Designing a minibinder against a TolC family protein

The target is a TolC family protein from Aphanizomenonaceae.

Target sequence: MREAKLNLQQSEGDTQGRIQQAKSNVAAAKAQLLQTQAQVKQTEAEVKLARINSDRYAQLIKEGAINQQQFDQSQTTLETAIATLEARKAAVNAAKEQLARISHKRKKLFIKSKTKEVYLIHK

Starting binder sequence: DRKKLMKKFKQLAPQMKNLAQQWSRLMSKEKRVGNQKGDPEERAFKVEQIDRKIIKIENQMNQLQQQMRKILKLM

Folding the sequences together gives this model.
Amino acid sequence: MREAKLNLQQSEGDTQGRIQQAKSNVAAAKAQLLQTQAQVKQTEAEVKLARINSDRYAQLIKEGAINQQQFDQSQTTLETAIATLEARKAAVNAAKEQLARISHKRKKLFIKSKTKEVYLIHK
Amino acid sequence: DRKKLMKKFKQLAPQMKNLAQQWSRLMSKEKRVGNQKGDPEERAFKVEQIDRKIIKIENQMNQLQQQMRKILKLM
Repeated sequence: MREAKLNLQQSEGDTQGRIQQAKSNVAAAKAQLLQTQAQVKQTEAEVKLARINSDRYAQLIKEGAINQQQFDQSQTTLETAIATLEARKAAVNAAKEQLARISHKRKKLFIKSKTKEVYLIHK
Repeated sequence: DRKKLMKKFKQLAPQMKNLAQQWSRLMSKEKRVGNQKGDPEERAFKVEQIDRKIIKIENQMNQLQQQMRKILKLM
């Protein structure tokens, strides 16, 4: 009994710092994921606007109201917005992979701590 | 009575082991589902459901740990 109580107290001290760090790392990875998701939403809005403008300029050039350079600029703006959206989506995927890796490490530390404690108490 | 407390304490250890086994099975399932091919959104949903079950088991294990620690303080 006394030995099991002392072993439990030592086990708590050994793992508490690592568990708190792992929880902090998960929170940071979640925040990064949320940030990347917000950037995708912002860029989706930018693509939507650029597409509306491109459609408008396509009609205006047919009517003779603008020149080719003005139309080409609107098309380049749309293509740039689309490329940016693709880059932001790739960043979301990278953040998801990072969160999964960090969450897995936290889970492994969690179960190792609980399993070690049961072993020390049972003996 | 210390003998009664010790007997109760020793009954809790098998419960923790059972929860750890459930946790381990869910971890293996989450890995398998996460590696499956198919619709990424459907896969992510399934993984999220398994992760919620894992968190529930972890909460139960934390609660059981508190009970075991409380008994130790009374002895």

All structures and effects on binding described here are computed predictions, and none has been measured.

Should the variant carrying A13V and E58Q be considered a downgrade from the starting design?

Prediction: Yes, a large downgrade. The binder's Ala13, in its first helix, has no steady target contact, while Glu58, in its second, forms a salt bridge with target Arg106 and rests against Phe110. The variant cannot be placed confidently on the target. Glutamine keeps glutamate's shape without its charge, making E58Q the likelier cause, though the replacements come together. The starting design remains the incumbent, the best design so far.

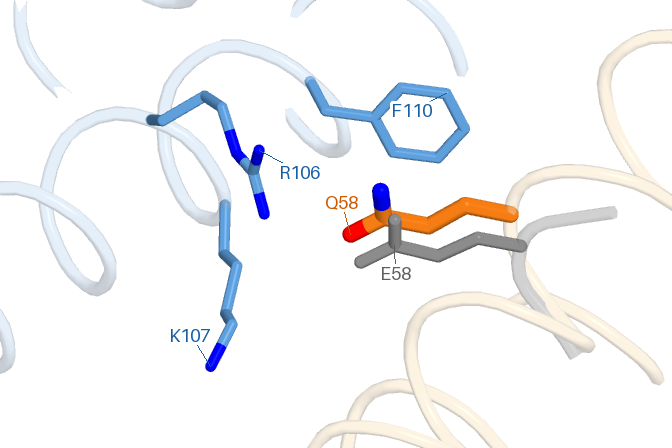
E58Q beside target Arg106, Lys107 and Phe110, with the old side chain gray, the new one orange and target residues blue. Dashes in these pictures mark polar contacts in a single prediction; only those that persist from model to model count as bonds in the text.

True or false: the variant with E30D and R69I would outperform the incumbent in binding the target.

Prediction: False, it would underperform. In the binder's first helix, Asp30 keeps Glu30's salt bridge to target Lys107. In the second, Arg69 pairs with target Glu12 and Glu117, whereas Ile69 only grazes Leu8 and Glu12. Losing those charge pairs, along with some packing elsewhere, may explain the decline.

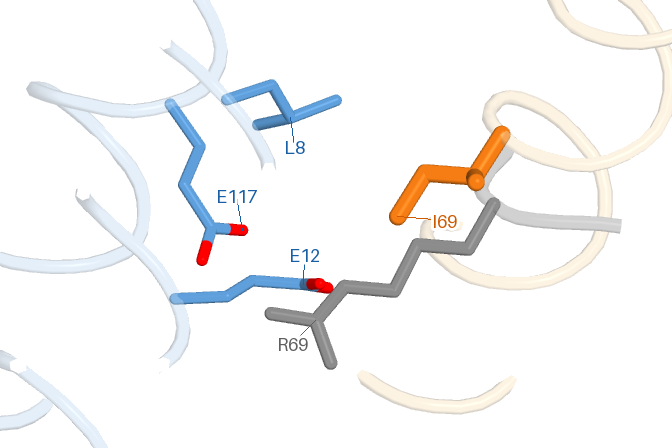
R69I with target Leu8, Glu12 and Glu117.

Does combining E30S and Q65H improve binding to the target?

Prediction: No, it makes binding worse. The binder's short, neutral Ser30 hardly reaches target Lys107, so that salt bridge disappears. His65, in the second helix, keeps Gln65's hydrogen bonds to target Lys114 and Glu117 but loses the packing against Lys114. Either replacement could contribute.

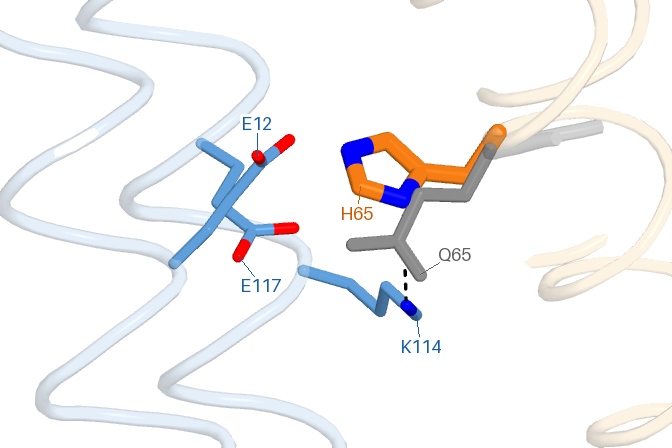
Q65H near target Glu12, Lys114 and Glu117.

Should the E58L variant be considered a downgrade from the incumbent?

Prediction: Yes, a severe one. Leucine could in principle lie against target Phe110 as the binder's Glu58 does, but it cannot pair with Arg106, and no reliable bound arrangement emerges. This suggests that hydrophobic contact is no substitute for the salt bridge.

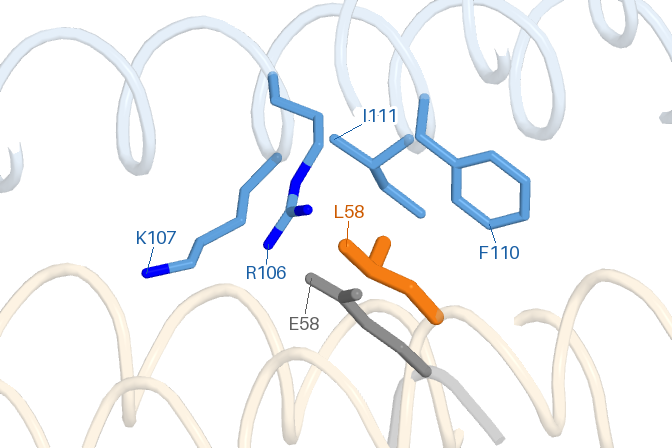
E58L among target Arg106, Lys107, Phe110 and Ile111.

True or false: a variant with E30F, E58R, R69E and K73E would outperform the incumbent.

Prediction: False, it would fall far behind. The binder loses the acid facing target Lys107, brings a positive charge to Arg106, and brings a negative one to Glu12 and Glu117. Its Lys73 has no steady contact to lose. Charge mismatch is a plausible cause, but the complex is too uncertain to show new contacts.

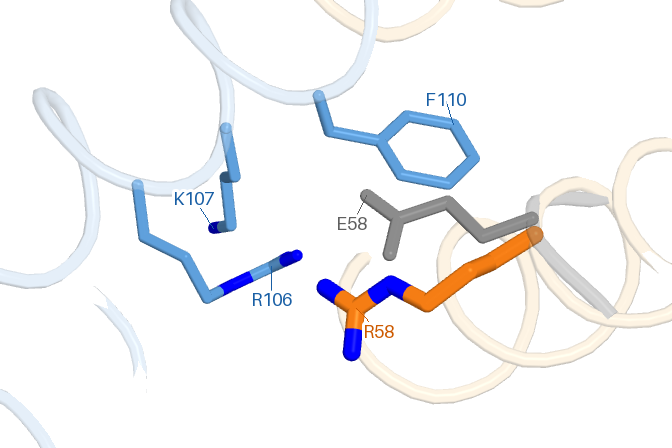
E58R, laid onto the incumbent's pose, with target Arg106, Lys107 and Phe110.

Does E58F improve binding to the target?

Prediction: No, it makes binding much worse. An aromatic ring might seem a natural partner for target Phe110, yet the binder finds no convincing placement. The likely problem is again the loss of Glu58's bridge to target Arg106, perhaps compounded by the ring's bulk.

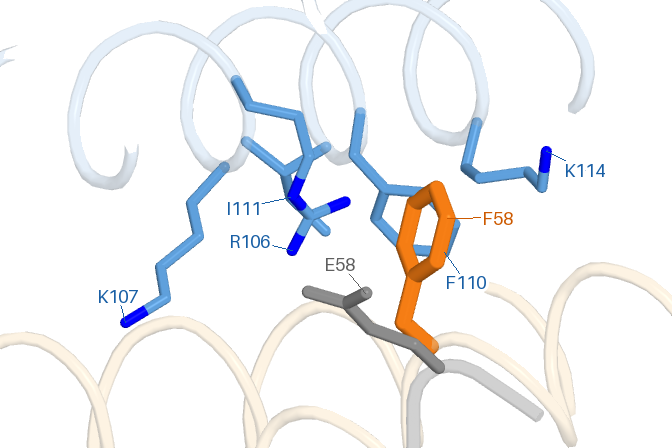
E58F, laid onto the incumbent's pose, near target Arg106, Phe110 and Lys114.

Is the K73R variant a downgrade from the incumbent?

Prediction: No, essentially a lateral move. Near the end of the binder's second helix, Lys73 has no lasting partner, while Arg73 forms a salt bridge with target Glu12. A charge pair at the edge of an interface may gain little over contact with water. The replacement is not kept.

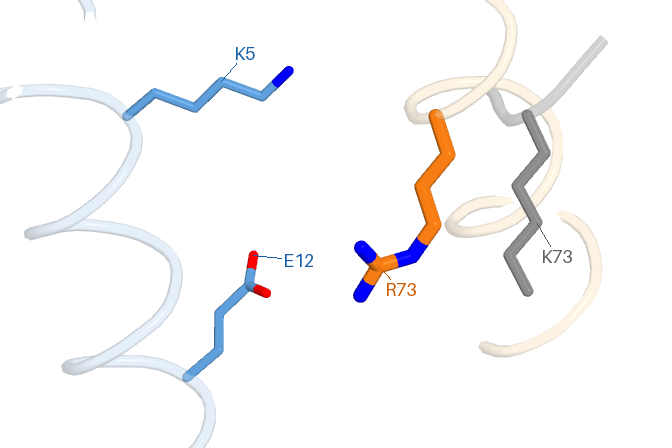
K73R with target Lys5 and Glu12.

True or false: the A44D variant would outperform the incumbent in binding the target.

Prediction: True, it would outperform it. Ala44, early in the binder's second helix, makes no steady contact, but Asp44 forms a salt bridge with target Lys96. This probably helps by extending the run of binder acids that face the target's basic residues. A44D is carried forward in the new incumbent.

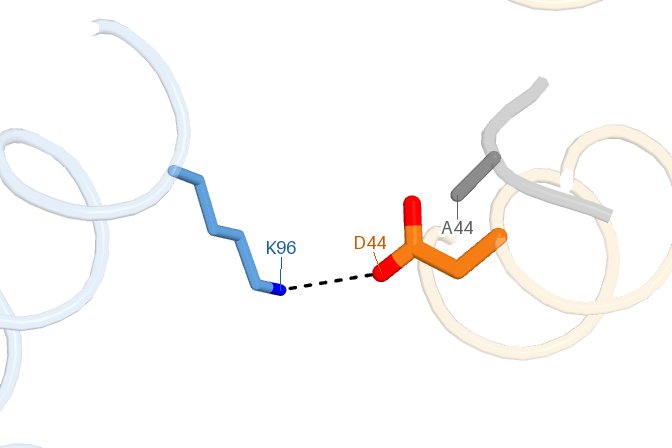
A44D beside target Lys96.

Does combining M6K and A13V improve binding?

Prediction: No, it's roughly neutral. Both sit in the binder's first helix. Lys6 gives up Met6's contact with target Met1, while Val13 settles against target His122, which Ala13 only brushes. The changes may cancel, or each may matter little. Neither is kept.

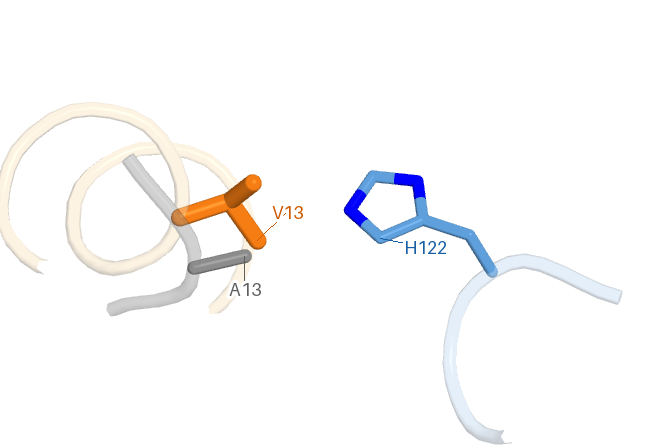
A13V beside target His122.

Should the variant with M61I and R69G be considered a downgrade?

Prediction: Yes, a downgrade. In the binder's second helix, Met61 lies against target Phe110, Ile111 and Lys114, and the shorter, branched Ile61 misses Ile111. Gly69 loses Arg69's bridges to target Glu12 and Glu117 and may also loosen the helix. Contacts with target Met1 and Lys5 vanish too, so the blame cannot be assigned to one change.

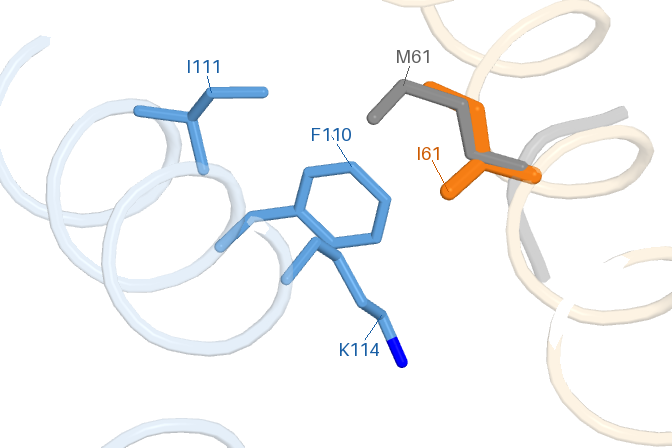
M61I with target Phe110, Ile111 and Lys114.

True or false: a variant with A13V, A20T, I55V and E58F would outperform the incumbent.

Prediction: False, it would do far worse. The binder's Ala13, Ala20 and Ile55 touch the target only lightly, whereas Glu58 holds the bridge to target Arg106. The variant has no dependable placement. Since E58F alone has a similar effect, this result says little about its companions.

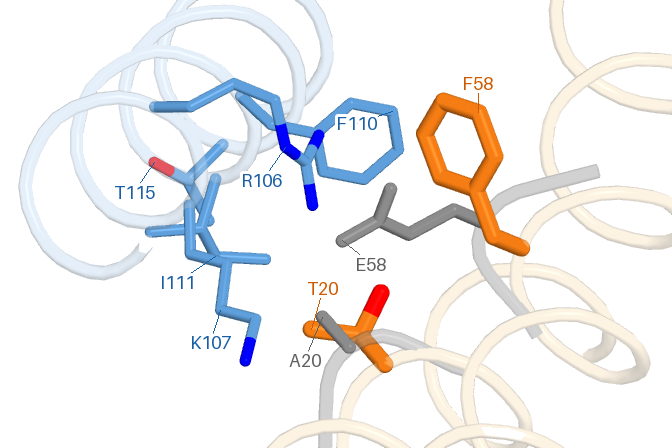
E58F and A20T, laid onto the incumbent's pose, near target Arg106, Phe110, Ile111 and Thr115.

Does combining W23H and L72K improve binding to the target?

Prediction: Yes. In the binder's first helix, His23 keeps Trp23's packing against target Lys107 and Ile111 but leaves Phe110. In the second, Lys72 abandons Leu72's contacts with target Lys5 and Leu8 and skims Ile121 and Lys123. Binder Met27, Ile54 and Asn62 gain packing against target His104, Lys107 and Phe110, respectively, while binder Met6 and Arg69 lose target Met1 and Glu12. The smaller ring may let the binder sit closer around target Lys107, but neither replacement is tested alone. Both are carried forward.

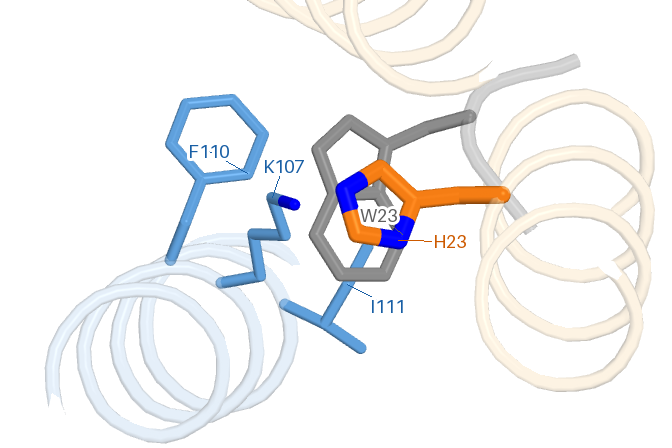
W23H with target Lys107, Phe110 and Ile111.

Is the variant with M27I, E30R, E58I and M61I a downgrade from the incumbent?

Prediction: Yes, a large one. The binder's acids facing target Lys107 and Arg106 both go, one becoming positive. Its flexible Met27 and Met61, which cover target residues from His104 to Lys114, become stiffer isoleucines. With no trustworthy complex to inspect, the lost charge pairing is a reasonable but unproven explanation.

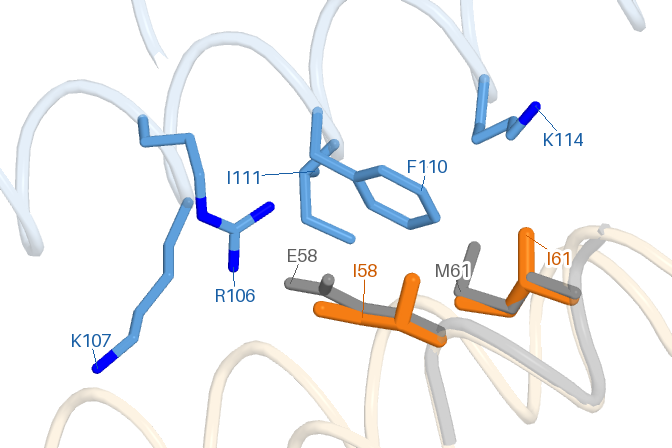
E58I and M61I, laid onto the incumbent's pose, near target Arg106, Phe110, Ile111 and Lys114.

True or false: the E58K variant would outperform the incumbent.

Prediction: False, it would underperform by a wide margin. Lysine puts a positive charge where the binder's Glu58 pairs with target Arg106. The binder adopts a different pose in which Lys58 has no stable contact, consistent with an attraction turned into a repulsion.

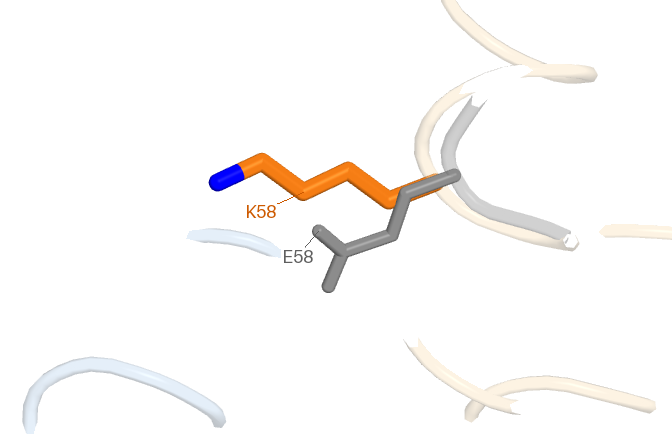
E58K, with the old binder laid onto the new pose and no target residue close enough to draw.

Do D44P, E58D, Q65H and K72S together improve binding?

Prediction: No, they make binding much worse. The binder shifts to another pose, with His65 and Ser72 hydrogen bonding to target Thr84 and Thr76, and Asp58 just reaching target Ala94. The bridges from positions 44 and 58 to target Lys96 and Arg106 are gone. Aspartate may be too short at 58, but Pro44 also removes a charge and could distort the helix.

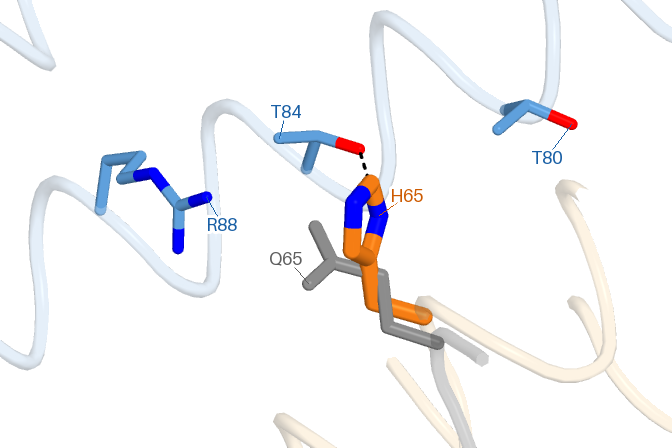
Q65H, with the old binder laid onto the new pose, near target Thr80, Thr84 and Arg88.

Should A13V on its own be considered a downgrade?

Prediction: No, essentially a lateral move. The binder's Ala13 lightly touches target Val118 and His122, and the larger Val13 makes fuller contact with His122. That extra packing appears to add little, so the incumbent keeps alanine.

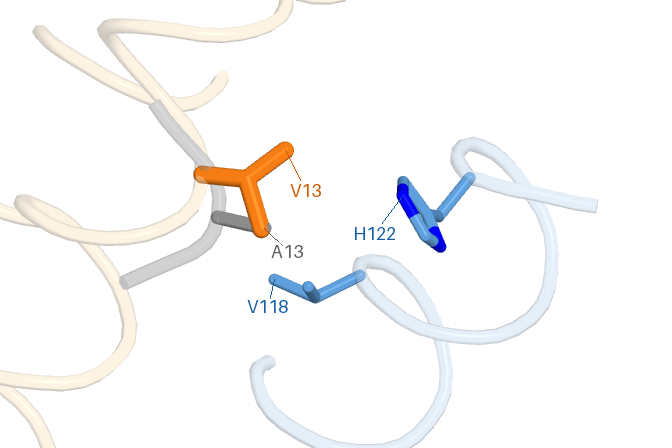
A13V with target Val118 and His122.

True or false: a variant with K29E, Q65L, M68S and K70E would outperform the incumbent.

Prediction: True, it would outperform it. The binder's Leu65 gives up Gln65's hydrogen bonds but still lies against target Lys114 and Glu117, and now reaches Val118. One turn along, Ser68 trades Met68's contact with Val118 for packing against target Ile121 and His122 and a hydrogen bond to His122. Binder Met61 loses target Lys114, and Arg69 comes close to that like charge.

Binder positions 29 and 70 have no steady contact before or after, though making them acidic may suit this lysine-rich target at longer range. No single replacement can claim the gain, and all four enter the incumbent.

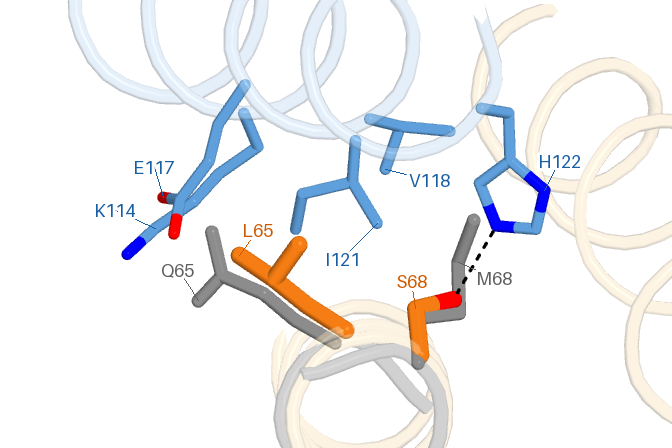
Q65L and M68S with target Lys114, Glu117, Val118, Ile121 and His122.

Does K10E improve binding to the target?

Prediction: No, it's roughly neutral. Neither Lys10 nor Glu10, in the binder's first helix, holds a contact with the target. More negative charge is apparently not enough at this position, and the incumbent stands.

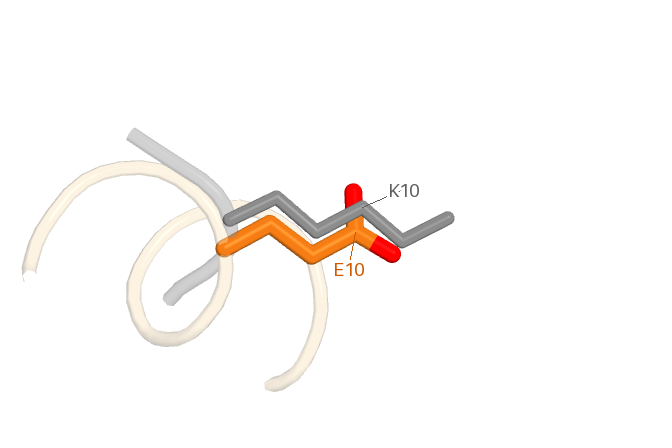
K10E, with no target residue close enough to draw.

Is the variant with K10E and E42R a downgrade from the incumbent?

Prediction: No, the two are about level. Binder positions 10 and 42, one on each helix, lack steady target contacts in either form, and the opposite reversals leave the net charge unchanged. Neither replacement is kept.

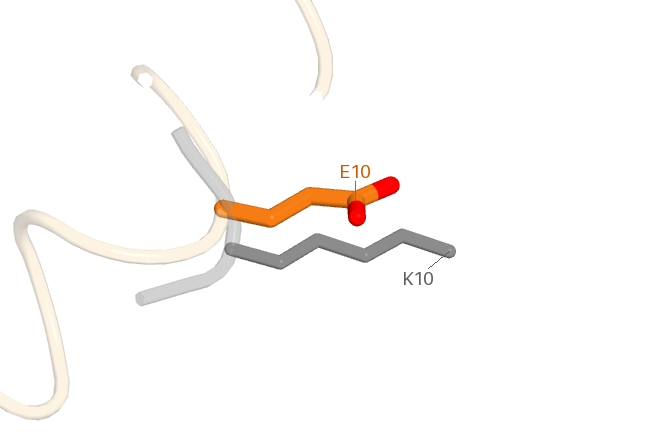
K10E in the paired variant, with no target residue near enough to show.

The best design overall carries W23H, K29E, A44D, Q65L, M68S, K70E and L72K. It is predicted to bind far better than the starting design, and its interface is modelled with confidence.

Final binder sequence: DRKKLMKKFKQLAPQMKNLAQQHSRLMSEEKRVGNQKGDPEERDFKVEQIDRKIIKIENQMNQLLQQSREIKKLM

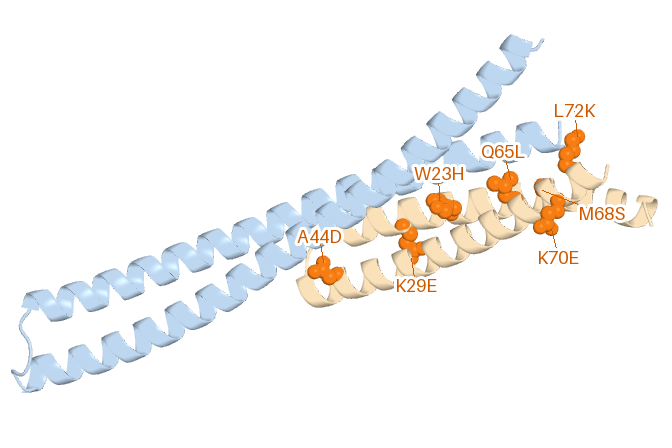
The whole final complex, with the target pale blue, the binder pale orange and side chains that differ from the start as orange spheres.

The predictions favor a binder that lines up acids against the target's basic residues: Glu58 with Arg106, Glu30 and Asp51 with Lys107, and Asp44 with Lys96. Glutamate at 58 has the strongest support, since every variant that replaces it fares far worse. Asp44 is the only gain traced to a single replacement, while Asp51 is never varied.

Around these charges, the predictions favor close packing. Binder His23, Met27, Ile54, Met61 and Asn62 cover the target from His104 to Ile111. Further along, hydrophobic Phe9, Met16 and Leu65 and small, polar Ser68 meet the patch around target Val118, Ile121 and His122, with Lys72 alongside Ile121. A positive residue at binder position 69 pairs with target Glu117. These preferences rest on modelled contacts and grouped replacements, so they are less certain.

The predictions argue against putting a hydrophobic or positive side chain at binder position 58 and, more tentatively, against removing the charges at 30 and 69 or swapping Met61 for isoleucine. They offer little reward for extra bulk at 13, a peripheral salt bridge at 73, or the charge reversals tried at 10 and 42.